The target is an AraC/XylS family transcriptional regulator from Enterobacteriaceae.

Target sequence: MASFASLTPDLLSLTPELLTRFKTRYLSEPPPGRLTSLCAPVTTELAFMWQSVLQAVREGLSVALQQHQTMGLLLALYEAGYAGPLLVERQQDLSAQVRQLIMLSPAQAWSVSRVAKMLFLGESTLRRRLQQESQSFRQIVEEVRMAHALGQLQTTSRPIGEIAQNSGYQSGSRFTARFRQHYGLLPKHVR

Starting minibinder sequence: MKLISILLIPVDDDGYVAILFIYEDDDGNEYLKFLFEQFEEPVSKEEIIKRLKEKSEFLKELSK

Predicted structure:
Amino acid sequence: MASFASLTPDLLSLTPELLTRFKTRYLSEPPPGRLTSLCAPVTTELAFMWQSVLQAVREGLSVALQQHQTMGLLLALYEAGYAGPLLVERQQDLSAQVRQLIMLSPAQAWSVSRVAKMLFLGESTLRRRLQQESQSFRQIVEEVRMAHALGQLQTTSRPIGEIAQNSGYQSGSRFTARFRQHYGLLPKHVR
Amino acid sequence: MKLISILLIPVDDDGYVAILFIYEDDDGNEYLKFLFEQFEEPVSKEEIIKRLKEKSEFLKELSK
């Protein structure tokens, strides 16, 4: 069992304004990483940014400098795939929280179990609360994937097959059928 | 297994706190683990630490 009593935790402020700056600067482009784990090996880059933030806090640097270092830590967490839970706005209803999480990595193999773990809920609690909001998990995943695909079709010249894969579809024909079912148009017609 | 470092990150005004741990396994490898705790109102660092010590699920996750 870990000796928790011998450690002094550090407190780091993550304001809504800082999160908005991070999302605006780094998440307005195609997502660079995967958001798949709540546990992972510490890389050299993550360790460096972690230590930098600790030093800024412990040395009492200005708020602006602490926020700057915090942006670096968020970026290291995001590139390693661990930032998802920090980027979800918890004051929104549960279906909005689920959408935010899936939007960070639409192509990932999302399951109720994985989303529940990342939101720190039980599976049955997640299903029940989504149902109370008149939503199903499967519907939310498809809505996010289709919106992601539409955005890529309208803002890039990527091949439609690549957009299908980046939106979580292994088959271009199935993607086209689902896209047409969802929007009433073929993918090539919305470019 | 040994805890190395803990960051406490309050993430909203509704009492959500992200808790990030760096720990070392028996082979000396370092890992990051992510956990959330929700309090019904903003709470002090001391109360967060108290709740973490009492939470059996936290101890299970840490020992994995």

All structures and binding changes described here are computed predictions, not measurements.

Q: What is your best estimate: do the binder substitutions L8→E and P10→N together strengthen, weaken or preserve binding?

A: They weaken predicted binding. In the binder's first strand, E8 keeps the backbone hydrogen bonds to target D10 and L12 but leans on target L11 instead of P9. N10 trades proline's contact with target L11 for backbone bonds to L12 and L14. Binder L7 also loses target L54, so the new bonds may not repay the lost nonpolar contact. The starting design remains the parent.

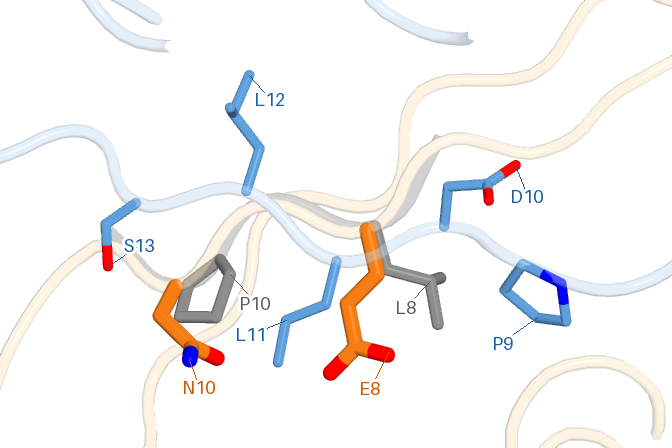
L8→E and P10→N beside target P9, D10, L11 and L12, with old side chains gray, new ones orange and target residues blue. Dashes in these pictures mark polar contacts in a single prediction; the text goes by what most predictions agree on, which may be fewer bonds.

Q: Is a candidate with M1→I and I6→R likely to gain or lose affinity?

A: Likely to lose it. Binder position 1 hardly engages the target either way. Binder I6, however, rests against target L7 and P9 and pairs its backbone with D10, whereas arginine only grazes the area. A long, charged side chain probably suits this nonpolar patch poorly, though the substitutions are not tested apart. Neither is kept.

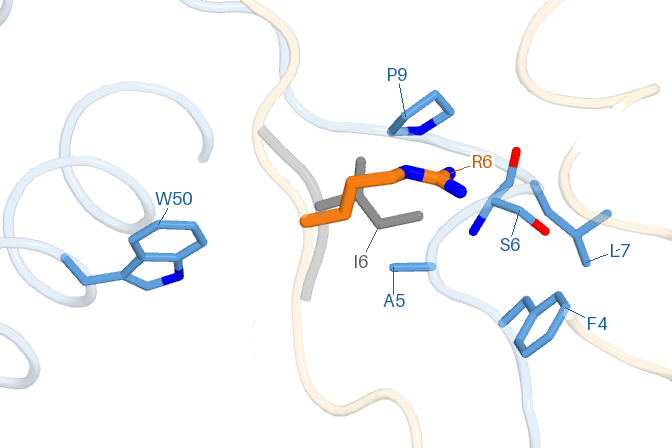
I6→R near target F4, S6, L7, P9 and W50.

Q: Does combining K33→G with I48→Q raise, lower or preserve binding?

A: It raises predicted binding greatly. In the binder's third strand, K33 lies against target C39, while glycine just brushes target L38 and Q100. Position 48, in the binder's helix, has no lasting target contact before or after.

The binder shifts on the target: its M1 and F21 reach target L104, and its Y16 hydrogen-bonds to the backbone of target P85. Meanwhile binder L3 leaves target F4, and binder F34 leaves target P85 and L86. Removing the lysine side chain may let the sheet settle differently, but neither substitution can take sole credit. This candidate becomes the parent.

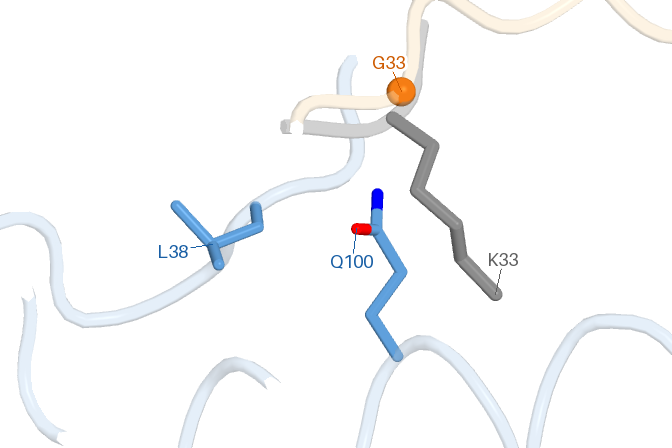
K33→G with target L38 and Q100, the old binder laid onto the new pose.

Q: Would a candidate with L20→V and F58→L bind better or worse than the parent?

A: Worse, by prediction. Both smaller side chains keep their partners: target W50 for binder position 20, and target K117 and M118 for position 58. Elsewhere, despite some new contacts, binder I9 loses target L12 and binder F34 loses its backbone pairing with target L38. The smaller residues may fill their sites less well. The parent stays.

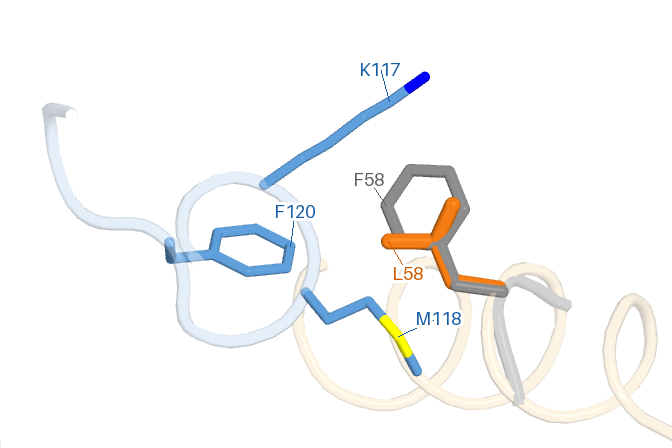
F58→L beside target K117, M118 and F120.

Q: Would you expect L7→H in the binder to strengthen, weaken or preserve binding?

A: It weakens binding sharply, by this estimate. Binder L7 nestles among target D10, L12, W50 and L54, a largely hydrophobic group. With histidine, the binder cannot be placed reliably, so there are no new contacts to interpret. A polar ring is plausibly a poor substitute for leucine here, and it is dropped.

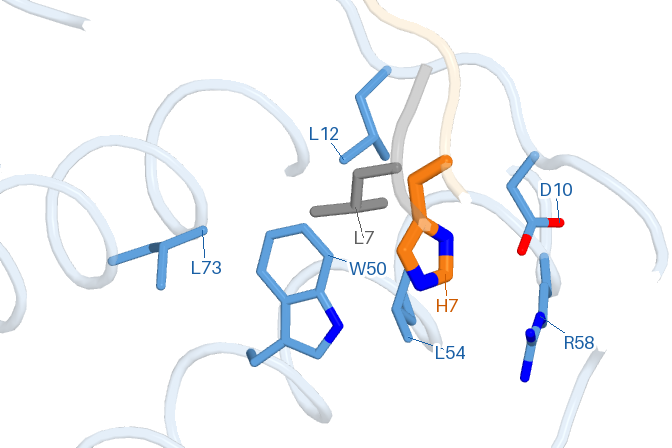
L7→H with target D10, L12, W50 and L54.

Q: How would you assess F34→Q: likely to gain or lose affinity?

A: Likely neither; affinity probably holds. Binder F34 touches target L38, L77 and Y82. Glutamine gives up that packing but hydrogen-bonds to the backbone of Y82, and its own backbone stays bonded to target L38 and Q100. The polar gain may offset the nonpolar loss. With no clear advantage to the change, the parent keeps F34.

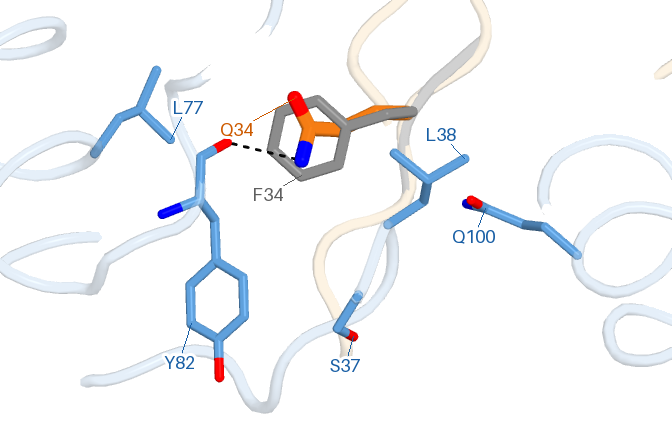
F34→Q among target L38, L77, Y82 and Q100.

Q: Can you say whether L7→W in the binder raises, lowers or preserves binding?

A: It lowers modelled binding substantially. Tryptophan loses leucine's contacts with target D10, L12, W50 and L54 and meets the target's own L7 instead. Hydrophobicity alone therefore seems insufficient. Taken with the histidine result, this suggests a site that fits leucine's size and shape better than a rigid ring. Leucine stays.

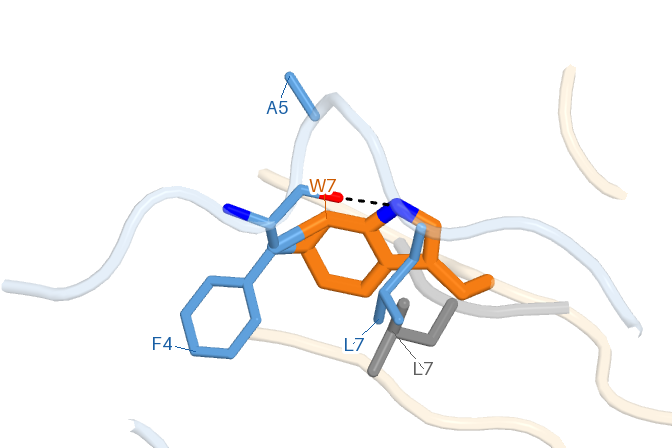
L7→W with target F4, A5 and L7, the old binder laid onto the new pose.

Q: Would the L62→A candidate bind better or worse than the parent?

A: Worse, as computed. Near the end of the binder's helix, L62 spans target L104, Q108 and W110, while alanine reaches only W110. Binder L59 picks up target L104, but that apparently does not replace the surface covered by the longer side chain. L62 is retained.

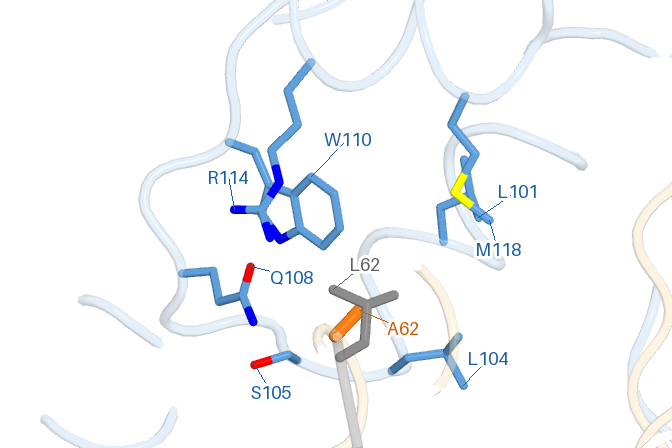
L62→A facing target L104, S105, Q108 and W110.

Q: What is your estimate for K55→I: does it strengthen, weaken or preserve binding?

A: It strengthens binding, by this estimate. Both residues reach from the binder's helix to target F120, but isoleucine offers the ring a compact, uncharged surface, which may suit it better than flexible lysine. Further away, binder V11 gains target L86 and binder Y16 and F36 engage target Q91, while hydrogen bonds to target Q100 and Q152 disappear. The new parent carries I55 along with G33 and Q48.

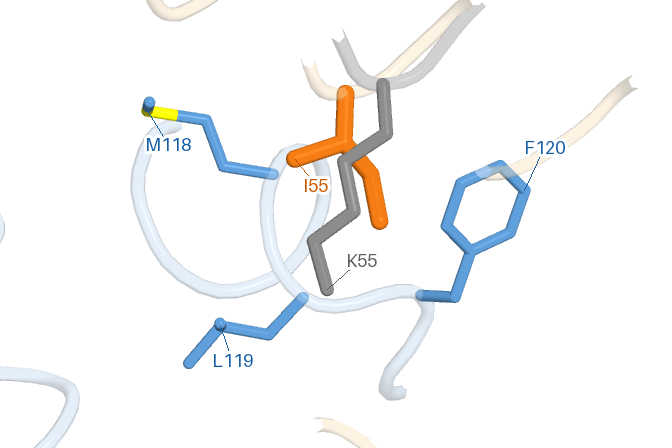
K55→I beside target M118, L119 and F120.

Q: Is affinity likely to rise or fall with L3→E and F36→Y?

A: Likely to fall a long way. In the parent, binder L3 contacts target L7, and binder F36 sits among target L38, P85, L86 and Q91. The candidate yields no dependable bound arrangement. A charge at position 3 or a hydroxyl at 36 could be costly to bury, but we cannot tell which matters more. Both are discarded.

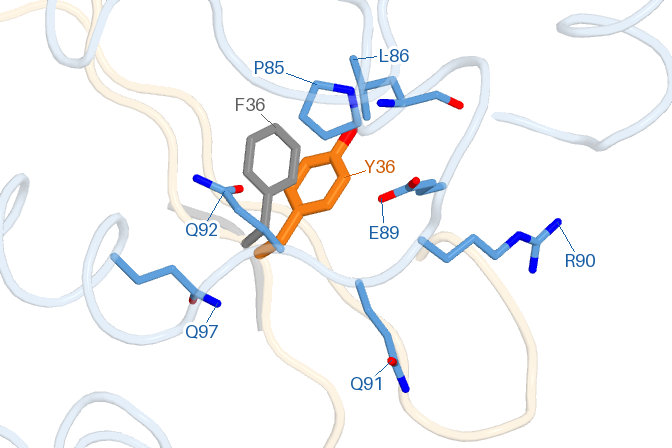
F36→Y near target P85, L86, R90, Q91 and Q97.

Q: Do M1→Y and I55→V together raise, lower or preserve binding?

A: They lower it in the prediction. Binder Y1 still meets target L104, and V55 touches target M118 as well as F120. Binder E37 gains a salt bridge to target R129, while binder D27 loses its bridge to target R158, and the V11 and Y16 contacts that arrived with I55 vanish. These mixed changes do not single out a cause. The parent is unchanged.

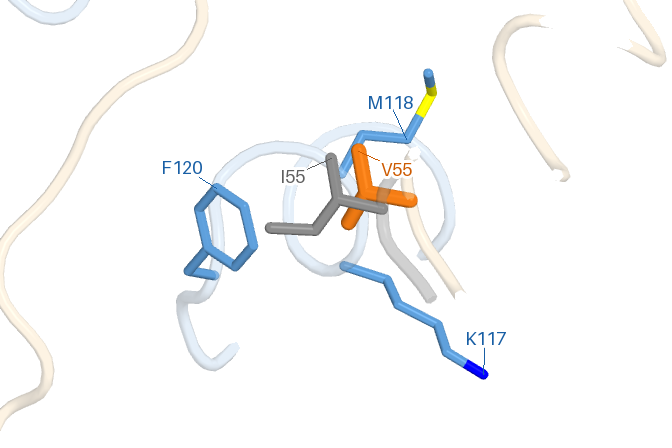
I55→V beside target K117, M118 and F120.

Q: With F58→I alone, would the candidate bind better or worse than the parent?

A: It is predicted to bind worse. Isoleucine still lies against target K117 and M118, but binder V11, Y31 and F36 lose target L86, C39 and L38, respectively. A broad aromatic face may cover the long lysine and methionine side chains better, which would also fit the earlier candidate containing F58→L. F58 stays.

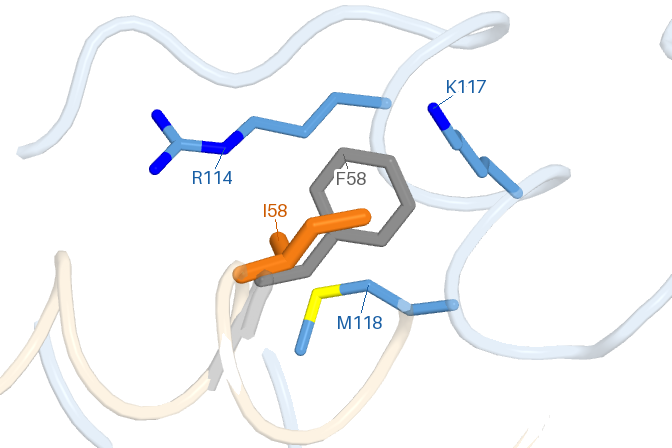
F58→I with target R114, K117 and M118.

Q: Could you estimate whether L20→Y strengthens, weakens or preserves binding?

A: It weakens binding, by this estimate. From the binder's second strand, tyrosine keeps leucine's contact with target W50, adds L77 and L86, and hydrogen-bonds to the backbone of Y82. Yet binder F34 loses its backbone pairing with target L38, and binder D14 its salt bridge to target R90. The larger ring may win local contacts by disturbing others, and it is not carried forward.

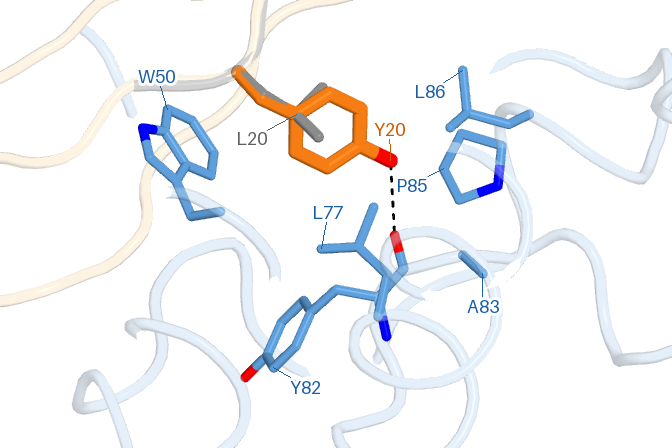
L20→Y among target W50, L77, Y82 and L86.

Q: Is the I22→M candidate likely to gain or lose affinity?

A: Probably neither; predicted affinity is about the same. Methionine touches target V42 and W50 just as isoleucine does, suggesting that either nonpolar chain serves. Elsewhere, contacts gained with target R90 and Q92 accompany losses at target W50, L54 and L86. The parent keeps I22.

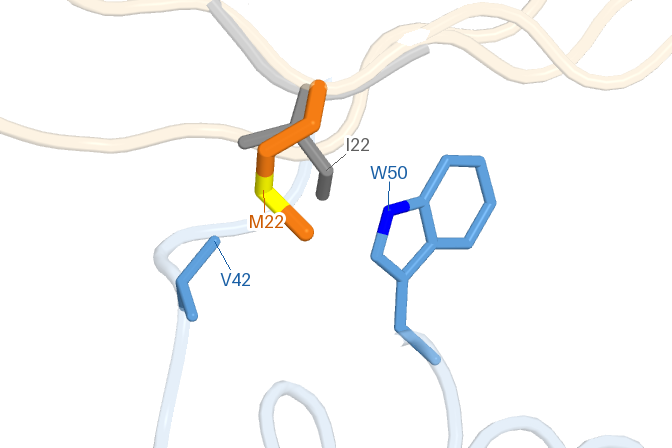
I22→M beside target V42 and W50.

Q: Does L20→V on its own raise, lower or preserve binding?

A: It lowers computed binding, so L20 remains. Valine still meets target W50, and the only contact lost is between binder V11 and target L86, which explains little. Since valine and tyrosine both fall short, leucine's intermediate size may fit best.

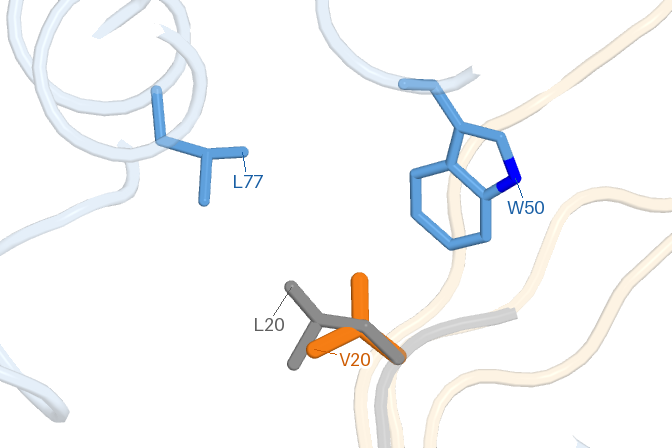
L20→V with target W50 and L77.

The best design overall carries K33→G, I48→Q and K55→I. It is predicted to bind far better than the starting design, with a confidently modelled interface.

Final sequence: MKLISILLIPVDDDGYVAILFIYEDDDGNEYLGFLFEQFEEPVSKEEQIKRLKEISEFLKELSK

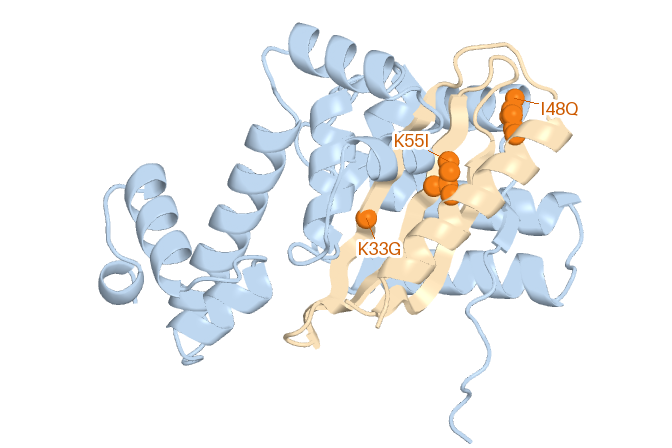
The final complex, with the target pale blue, the binder pale orange and side chains that differ from the start as orange spheres.

The predictions favor a binder that pairs its strands with the target's backbone and surrounds those bonds with well-fitted nonpolar side chains. Binder I6 and L8 pair with target D10 and L12, while binder E30, L32 and F34 pair with target V42, A40 and L38. Around target W50, the preferred binder residues are leucine at 7 and 20 and either isoleucine or methionine at 22. Position 34 accepts glutamine as well as phenylalanine, and G33 and Q48 are favored as a pair.

Along the binder's helix, the predictions favor isoleucine at 55 against target F120, phenylalanine at 58 against target K117 and M118, and leucine at 62 against target L104 and W110. They argue against histidine or tryptophan at binder position 7, valine or tyrosine at 20, and smaller side chains at 58 or 62. Charges at binder positions 3, 6 and 8 and tyrosine at 36 also look risky, although each is seen only alongside another substitution.